The target is an ABM domain-containing protein from Rhodobacterales.

Target sequence: MTQQVAETVTFTLNAGVTPEQFITLSQASEGFVRSNPGFVFRRLSCGSDGSWTDTVIWKDMQTALEVADSFGKQDFAPALMAAIAPDSVSIRHETILWTLAPN

Starting antibody Fv: VH: QVQLVQSGAEVKKPGASVKVSCKASGYTFTDYYMNWVRQAPRQGLEWMGMIGPNNGKTRYAQKFKDRVTMTRDTSTSTVYMELSSLRSEDTAVYYCARSGIGYLFGLMLDYWGQGTLVTVSS VL: DIVMTQTPLSLSVTPGQPASISCRSSESLDISDGYAYLYWYLHKPGQPPQLLIYLVSYRYSGVPDRFSGSGSGTDFTLKISRVEAEDVGVYYCMQSHDYPYTFGGGTKVEIK

This is the structural model for those sequences.
């Protein structure tokens, strides 16, 4: 069995971008992410300090890296790229070793 | 702070090979692509290719694909570019430059190494 | 390969005066909503290249607001509203629309 991978991206927004605007921009990526057969789960969150976290769980590392190769080429990507402070971005890929969910 | 530190200058004869290193620090090495770009004397910048350090997957510009090999050592956070069958026109400064894996910022070269001069002379 | 053509090859600018650099691509770099995968770099003597502008018009962190980018399709422009001594170097446009990534031939900016 392959181990699932958490892709965690943290960032802040460029000046003038509201949380509502950014959520709308992020939702434009839903179809692309949802349609990948290796997609497992995604959440987008923001702390009170204005730090955002976008977490995507993929079925394996190969899927995460293949999606990474194409994500920035999608038609929704430029608007997202323009909204994010580029020097604030941190990207991690972690092997998921244990999970707990209801049911 | 993101830093990319390259190996020192090299002098080579035509037909030899050169291997240039690029050591990364200040970020998670396996989460970003590494690119190689060169500049020959009085010439512009030329992209050579890139490597994904997690899986070692490479993409080379067609011009170099038969002569370039990019590798990495994740334990030392170091990428290597080896260019074989050197010619005088390969005399250039060779730069490593980072781009992101996944998300959006894999399309731009945000941090660069200091450059490595490779001189090919007969 | 997408060919990137810059003009002029060089500029000699009086301090405090504006400068304008043109970049033309052999294919459209448009993706959607007025965005294009077009970047500007500055290569100062003795330093590695540094990113100035991404997505045609967005300044990278720490880049002064006297730098601005514009354009679409195949025609792009970098403007410096008031050139300062620290702006000396060779400016390159770059595209990441298709592999291989390609740079323009460069525009040398110097103070007169």
């Amino acid at each position: 069995m392959t181990q699932q991978v958490a892709e965690t991206v943290t960032f802040t927004l460029n000046a003038g971008v509201t949380p509502e605007q950014f959520i709308t921009l992020s939702q434009a990526s839903e179809g692309f992410v949802r349609s990948n057969p290796g997609f497992v789960f995604r959440r987008l969150s923001c702390g009170s300090d204005g730090s955002w976290t976008d977490t995507v769980i993929w079925k394996d590392m190969q899927t995460a890296l293949e999606v990474a190769d194409s994500f920035g080429k999608q038609d929704f990507a430029p608007a997202l790229m323009a909204a994010i402070a580029p020097d604030s971005v941190s990207i991690r890929h972690e092997t998921i070793l244990w999970t707990l969910a209801p049911n | 702070q993101v830093q990319l530190v390259q190996s020192g200058a090299e002098v080579k004869k035509p037909g030899a090979s050169v291997k240039v290193s690029c050591k990364a620090s200040g970020y998670t090495f396996t989460d970003y692509y590494m690119n190689w770009v060169r500049q020959a004397p009085r010439q512009g910048l030329e992209w050579m290719g890139m490597i994904g350090p997690n899986n070692g997957k490479t993409r080379y510009a067609q011009k170099f694909k038969d002569r370039v090999t990019m590798t990495r050592d994740t334990s030392t956070s170091t990428v290597y570019m080896e260019l074989s069958s050197l010619r005088s026109e390969d005399t250039a400064v060779y730069y490593c430059a980072r781009s992101g894996i996944g998300y959006l910022f894999g399309l731009m070269l945000d941090y660069w190494g200091q450059g490595t001069l490779v001189t090919v002379s007969s | 390969d997408i060919v990137m053509t810059q003009t002029p090859l060089s500029l000699s600018v009086t301090p405090g005066q504006p400068a304008s650099i043109s970049c033309r691509s052999s294919e459209s770099l448009d993706i959607s909503d007025g965005y294009a995968y077009l970047y500007w770099y500055l290569h100062k003597p003795g330093q590695p290249p540094q990113l100035l502008i991404y997505l045609v018009s967005y300044r990278y962190s720490g880049v002064p607001d006297r730098f601005s980018g514009s354009g679409s399709g195949t025609d792009f422009t970098l403007k410096i509203s008031r050139v300062e001594a620290e702006d000396v170097g060779v400016y390159y446009c770059m595209q990441s629309h298709d592999y291989p990534y390609t740079f323009g031939g460069g525009t040398k900016v110097e103070i007169k």

Every structure and outcome here is a computed prediction, not a measurement.

## Variant 1

Problem: What happens when the starting design takes heavy F105P and light Y54W, numbering each chain sequentially?

Solution: Predicted binding is about the same, so the start remains the best design so far. Heavy Phe105, in CDR-H3, rests against target Met81, Ile84, Pro86 and Val89, whereas proline keeps only Met81. In the light framework, Trp54 retains the tyrosine's contact with target Pro86 and adds Met81 and Ala82. Nearby, heavy Leu104 loses contacts while heavy Ile101 and Gly102 gain some, so gains may offset losses.

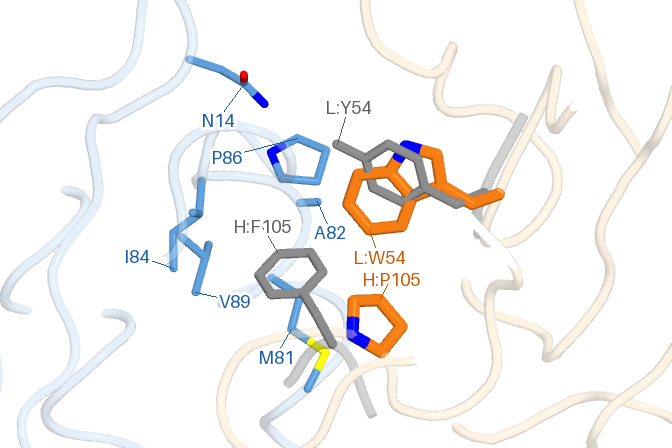
Light Y54W and heavy F105P, old side chains in gray and new in orange, with target residues including Met81, Ala82 and Pro86 in blue. Each close-up shows one of several predicted models, with close polar atoms joined by dashes; the description keeps to bonds found in a majority of the models.

## Variant 2

Problem: Light I31E puts a negative charge into CDR-L1. How does it fare?

Solution: The swap is expected to hurt and is dropped. Light Ile31 lies against target Pro78, whose nonpolar ring probably offers little to a carboxylate. The glutamate cannot be placed reliably, so this explanation is tentative.

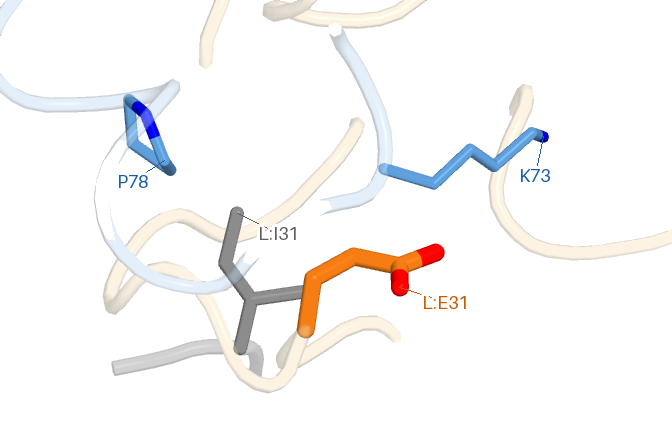
Light I31E, laid onto the earlier design's pose, with target Lys73 and Pro78.

## Variant 3

Problem: What does an aromatic ring do in CDR-H3, with heavy I101Y?

Solution: The predicted effect is neutral, and isoleucine stays. Heavy Ile101 only grazes target Leu65 and Ala68, while tyrosine settles against both and reaches His93. Added contact alone does not guarantee a better design.

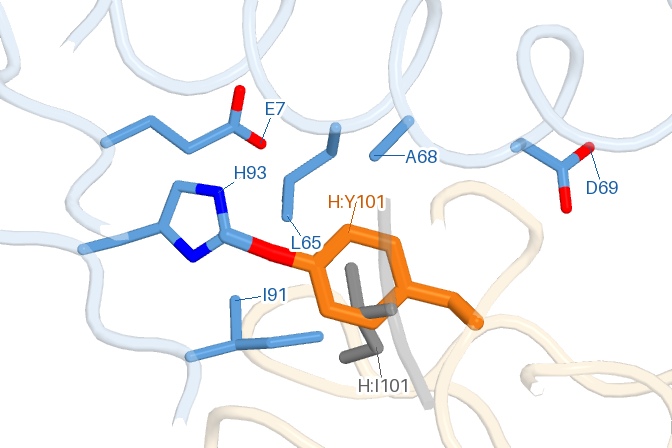
Heavy I101Y with target residues including Leu65, Ala68 and His93.

## Variant 4

Problem: Heavy Y33V removes a ring from CDR-H1, and heavy R59Y removes a charge from CDR-H2. What follows?

Solution: Predicted binding is weaker, so neither is kept. Heavy Tyr33 and Arg59 both brush target Asp69, an acid that suits a hydroxyl or a positive neighbor. Losing that polar environment might matter, but the variant's pose is uncertain and neither swap is tested alone.

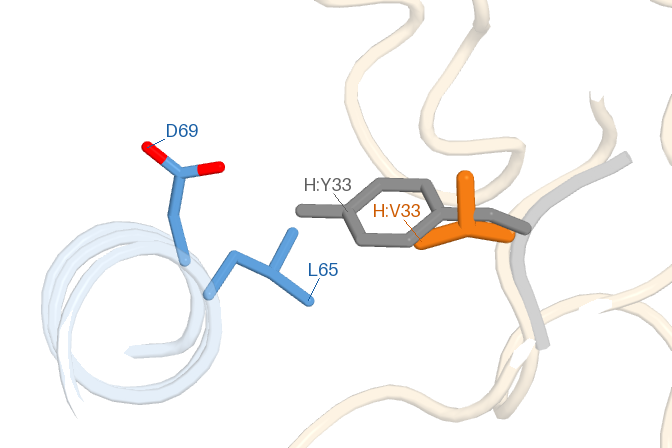
Heavy Y33V with target Leu65 and Asp69.

## Variant 5

Problem: What if light Y35A trims a CDR-L1 side chain to a methyl group?

Solution: Predicted binding hardly changes, and the swap is not adopted. Light Tyr35 covers Pro78, Ala79 and Ala82 on a target helix. The alanine variant has no dependable pose, and the contacts do not explain why losing the ring is tolerated.

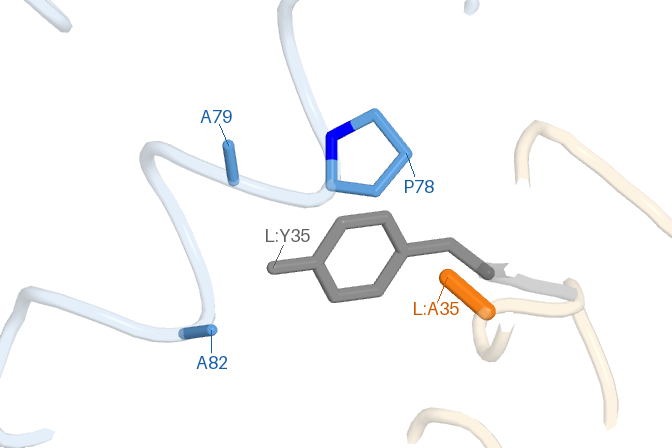
Light Y35A with target Pro78, Ala79 and Ala82.

## Variant 6

Problem: Heavy N55Y exchanges a small amide in CDR-H2 for an aromatic ring. Which way does it go?

Solution: The predicted effect is large and positive, making this the best design so far. Both the old and new side chains touch target Leu65. A broad ring plausibly covers this hydrophobic helix residue better than a polar amide can. The gain comes even though heavy Tyr103 loses contact with target Phe11.

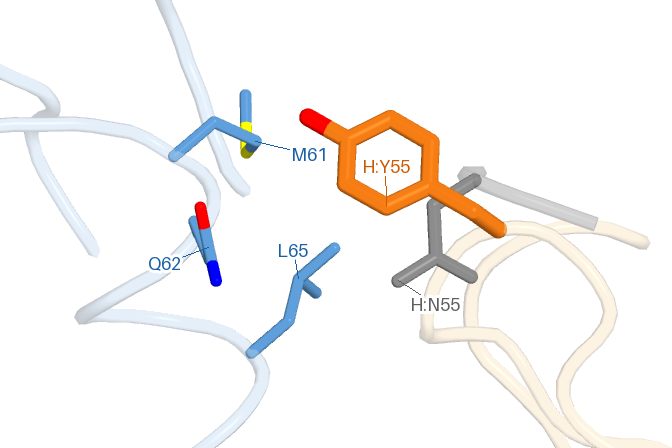
Heavy N55Y with target Met61, Gln62 and Leu65.

## Variant 7

Problem: How does that design respond to heavy Y55K together with light S96G in CDR-L3?

Solution: The pair is predicted to impair binding and is set aside. Heavy Lys55 gives up the tyrosine's contact with target Leu65 and merely skims Gln62. Light position 96 has no consistent target contact before or after. Uncovering the leucine is the likelier cause, although glycine could also loosen its loop.

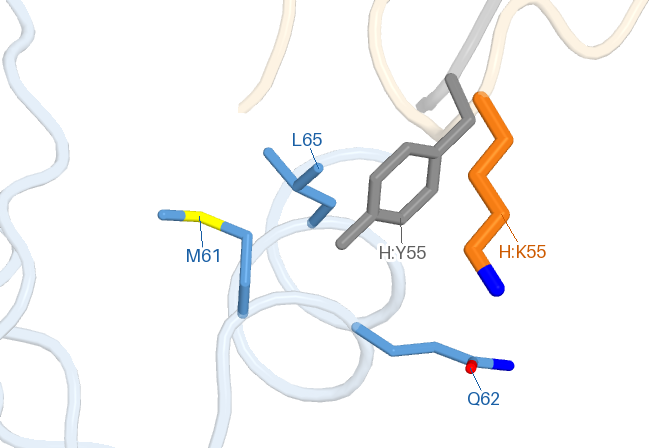
Heavy Y55K with target Met61, Gln62 and Leu65.

## Variant 8

Problem: Light Y37T and light L55V shorten side chains in CDR-L1 and CDR-L2. What should we expect?

Solution: Predicted binding is far weaker, and both are discarded. Light Tyr37 hydrogen-bonds to the backbone of target Gly72 and leans on Pro78, while threonine makes no lasting contact. Light Leu55 spans target Pro78, Met81 and Ala82, but valine reaches only Met81. Together they seem too short for this surface, despite a new backbone hydrogen bond between heavy Tyr103 and target Gly72.

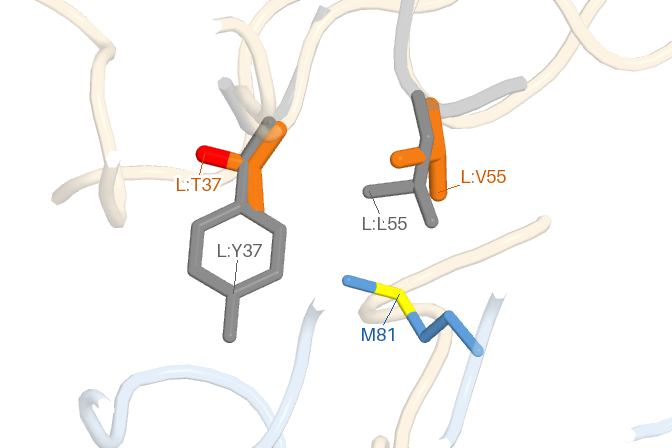
Light L55V and Y37T with target Met81, the old binder laid onto the new pose.

## Variant 9

Problem: What comes of a positive charge in CDR-H2, through heavy N54K?

Solution: It is expected to hurt badly, so asparagine stays. Heavy Asn54 and Lys54 both meet target Leu65, and heavy Tyr103 again gains a backbone bond to target Gly72. These contacts do not explain the loss, though holding a charge beside a leucine may be costly.

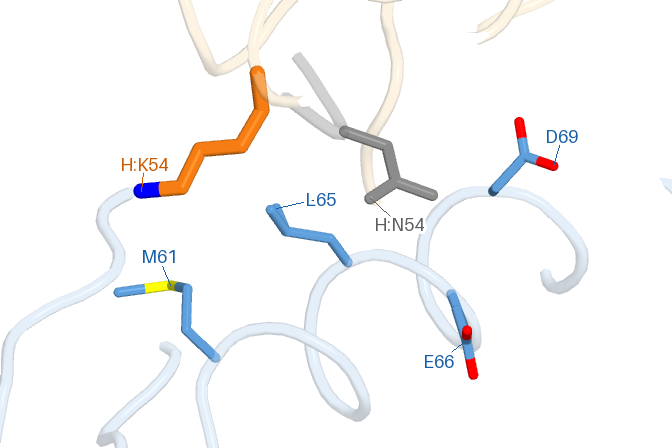
Heavy N54K with target Met61, Leu65, Glu66 and Asp69.

## Variant 10

Problem: Heavy Y32A shrinks a CDR-H1 residue, and heavy I101P brings proline into CDR-H3. What is their joint effect?

Solution: They are predicted to improve binding, and both join the best design so far. Heavy Ala32 loses the tyrosine's faint contact with target Val89. Heavy Ile101, which by now sits against target Ile91, becomes a proline that just grazes Pro86 and Val89.

Elsewhere, heavy Tyr33 gains contact with target Asp69 and heavy Tyr103 with target Ala68. Hydrogen bonds from heavy Tyr103 to target Asp54 and from light Tyr54 to target Asn14 disappear. The loops may settle into a better fit, but neither swap can be credited alone.

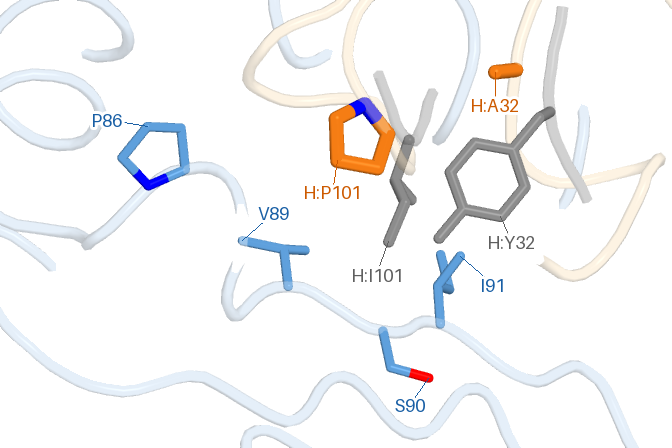
Heavy I101P and Y32A with target Pro86, Val89, Ser90 and Ile91.

## Variant 11

Problem: How do heavy F105L and heavy L107N, both in CDR-H3, compare with the best design so far?

Solution: The predicted effect is strongly negative, and the pair is left behind. Heavy Leu105 keeps target Met81, Pro86 and Val89 but loses Ile84, and heavy Met108 parts from target Pro86. Heavy position 107 stays peripheral, near target Gly72. New hydrogen bonds from heavy Asp31 and light Tyr54 do not compensate. Poorer hydrophobic filling may contribute, but Phe105 is replaced without net cost in variant 1, so the cause remains open.

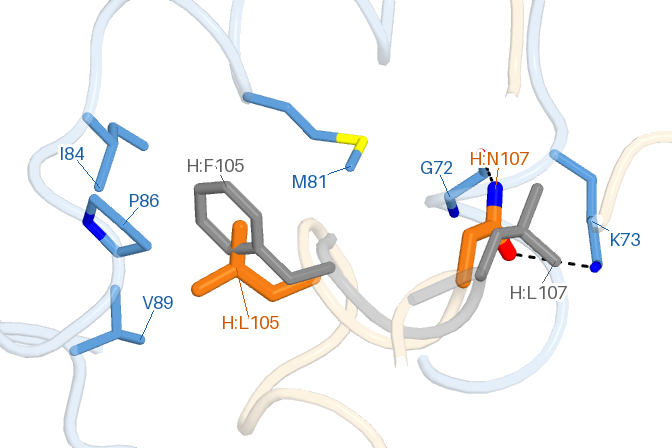
Heavy F105L and L107N with target Gly72, Lys73, Met81, Ile84, Pro86 and Val89.

## Variant 12

Problem: What about heavy L107W on its own?

Solution: Tryptophan is predicted to impair binding, so leucine remains. Heavy Leu107 scarcely reaches target Gly72, whereas tryptophan hydrogen-bonds to its backbone and presses against both Gly72 and Lys73. The richer contacts do not account for the result; fitting so large a ring may carry a hidden cost.

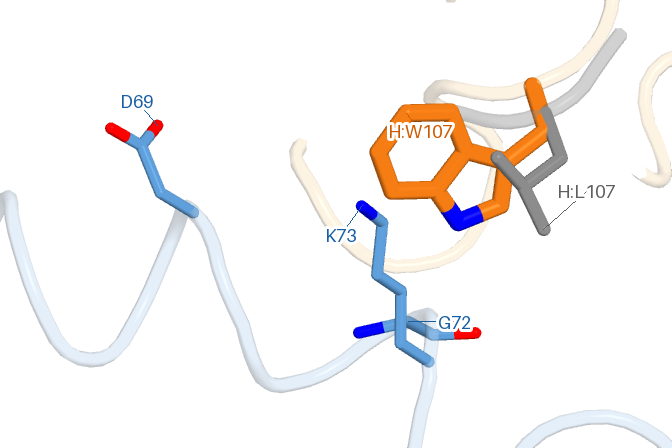
Heavy L107W with target Asp69, Gly72 and Lys73.

## Variant 13

Problem: Light S32N trades a hydroxyl for an amide in CDR-L1. What does that do?

Solution: Predicted binding holds level, and serine is retained. Either side chain hydrogen-bonds to the backbone of target Asp75. Asparagine also rests against that residue, apparently to little benefit.

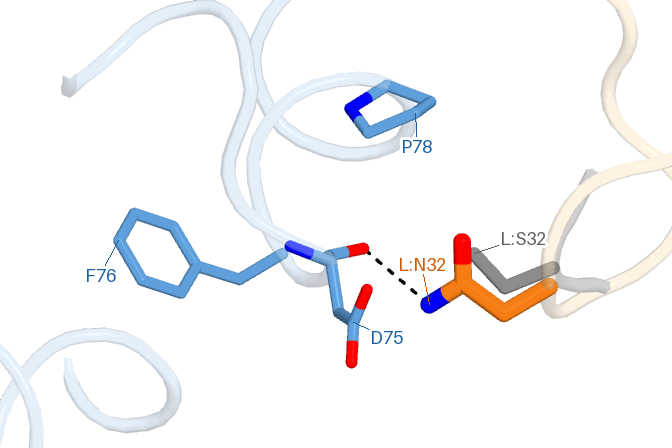
Light S32N with target Asp75, Phe76 and Pro78.

## Variant 14

Problem: In CDR-H3, heavy P101A frees the backbone and heavy Y103F removes a hydroxyl. Where does that leave us?

Solution: No clear change in binding is predicted, and neither swap is carried forward. Heavy Ala101, like proline, only brushes target Val89. Heavy Phe103 keeps target Ala68 and Ile91 but loses Val9, Phe71 and the backbone bond to Gly72 that tyrosine makes in the best design so far. Those contacts appear dispensable in this pairing.

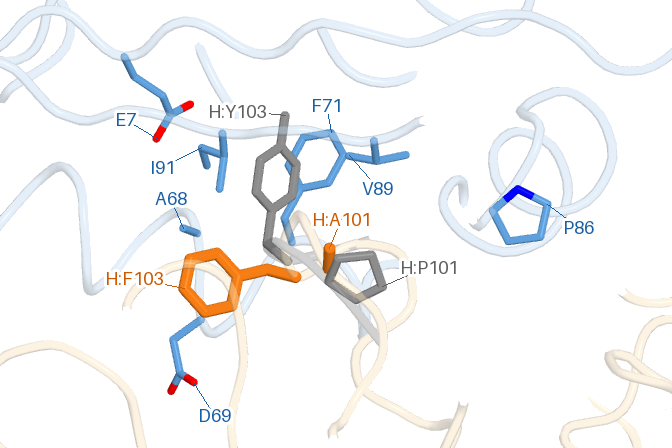
Heavy Y103F and P101A with target residues including Ala68, Phe71, Val89 and Ile91.

## Variant 15

Problem: How does CDR-L2 respond to a larger hydrophobic residue, light L55F?

Solution: Predicted binding is much weaker, and leucine stays. Phenylalanine keeps target Pro78 and Met81 but loses Ala82. Heavy Leu104 also loses target Ala77, while heavy Tyr55 gains target Met61. The rigid ring may fit this helix less well than leucine and shift the neighboring packing.

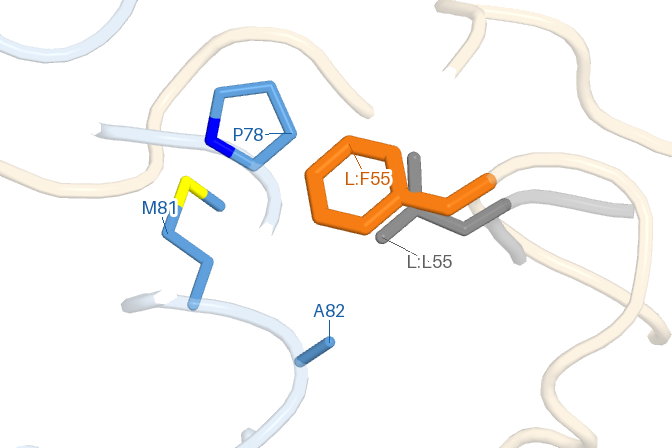
Light L55F with target Pro78, Met81 and Ala82.

## Variant 16

Problem: Heavy Y103K replaces a CDR-H3 ring with a flexible, charged side chain. What is the result?

Solution: The swap is expected to help, and this becomes the best design so far. Heavy Lys103 gives up target Val9 and Ile91 but preserves contact with Ala68 and Phe71, along with the backbone bond to Gly72. Its amino group forms a salt bridge with target Glu7, which probably outweighs repulsion from nearby target Arg42.

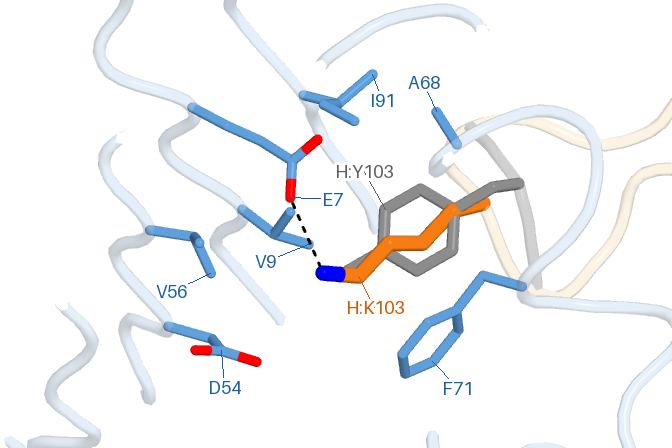
Heavy Y103K with target residues including Glu7, Val9, Ala68 and Phe71.

## Variant 17

Problem: Light I31L moves a side-chain branch in CDR-L1. How does it compare?

Solution: The predicted effect is negligible, and isoleucine is kept. Both isomers lie against target Pro78, suggesting that either supplies the nonpolar surface that glutamate lacks.

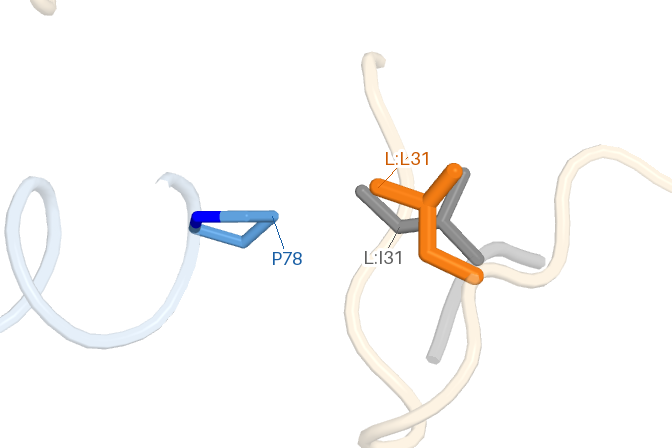
Light I31L with target Pro78.

## What the target wants

The best design overall is variant 16, which carries heavy Y32A, N55Y, I101P and Y103K. Its predicted binding is far stronger than the start's, and its interface is modelled with confidence.

Final sequence: VH: QVQLVQSGAEVKKPGASVKVSCKASGYTFTDAYMNWVRQAPRQGLEWMGMIGPNYGKTRYAQKFKDRVTMTRDTSTSTVYMELSSLRSEDTAVYYCARSGPGKLFGLMLDYWGQGTLVTVSS VL: DIVMTQTPLSLSVTPGQPASISCRSSESLDISDGYAYLYWYLHKPGQPPQLLIYLVSYRYSGVPDRFSGSGSGTDFTLKISRVEAEDVGVYYCMQSHDYPYTFGGGTKVEIK

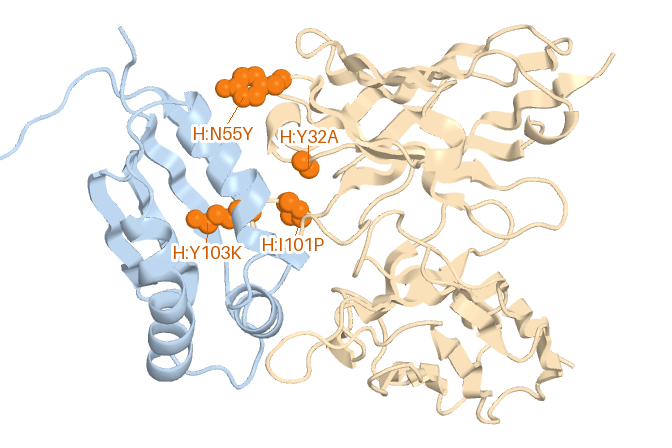
The whole final complex, with the target pale blue, the binder pale orange and side chains that differ from the start as orange spheres.

The predictions favor close hydrophobic cover of the target from Phe71 to Val89. Heavy Leu104, Phe105 and Met108 supply much of it, alongside light Tyr37, a leucine at light 55 and an aliphatic residue at light 31. Hydrogen bonds from light Ser32, Tyr37 and Ser61 and heavy Tyr33 border this patch.

They also favor tyrosine at heavy 55 against target Leu65, a neutral asparagine at heavy 54, and lysine at heavy 103 within reach of target Glu7. Heavy Ala32 and Pro101 are favored as a pair.

The predictions argue against lysine beside target Leu65, glutamate beside target Pro78, and bulky rings at light 55 or heavy 107. They also disfavor shortening light 37 and 55 together, and the heavy pairs Y33V with R59Y and F105L with L107N. Across these variants, suitable shape and chemistry appear to matter more for predicted binding than simply touching more of the target.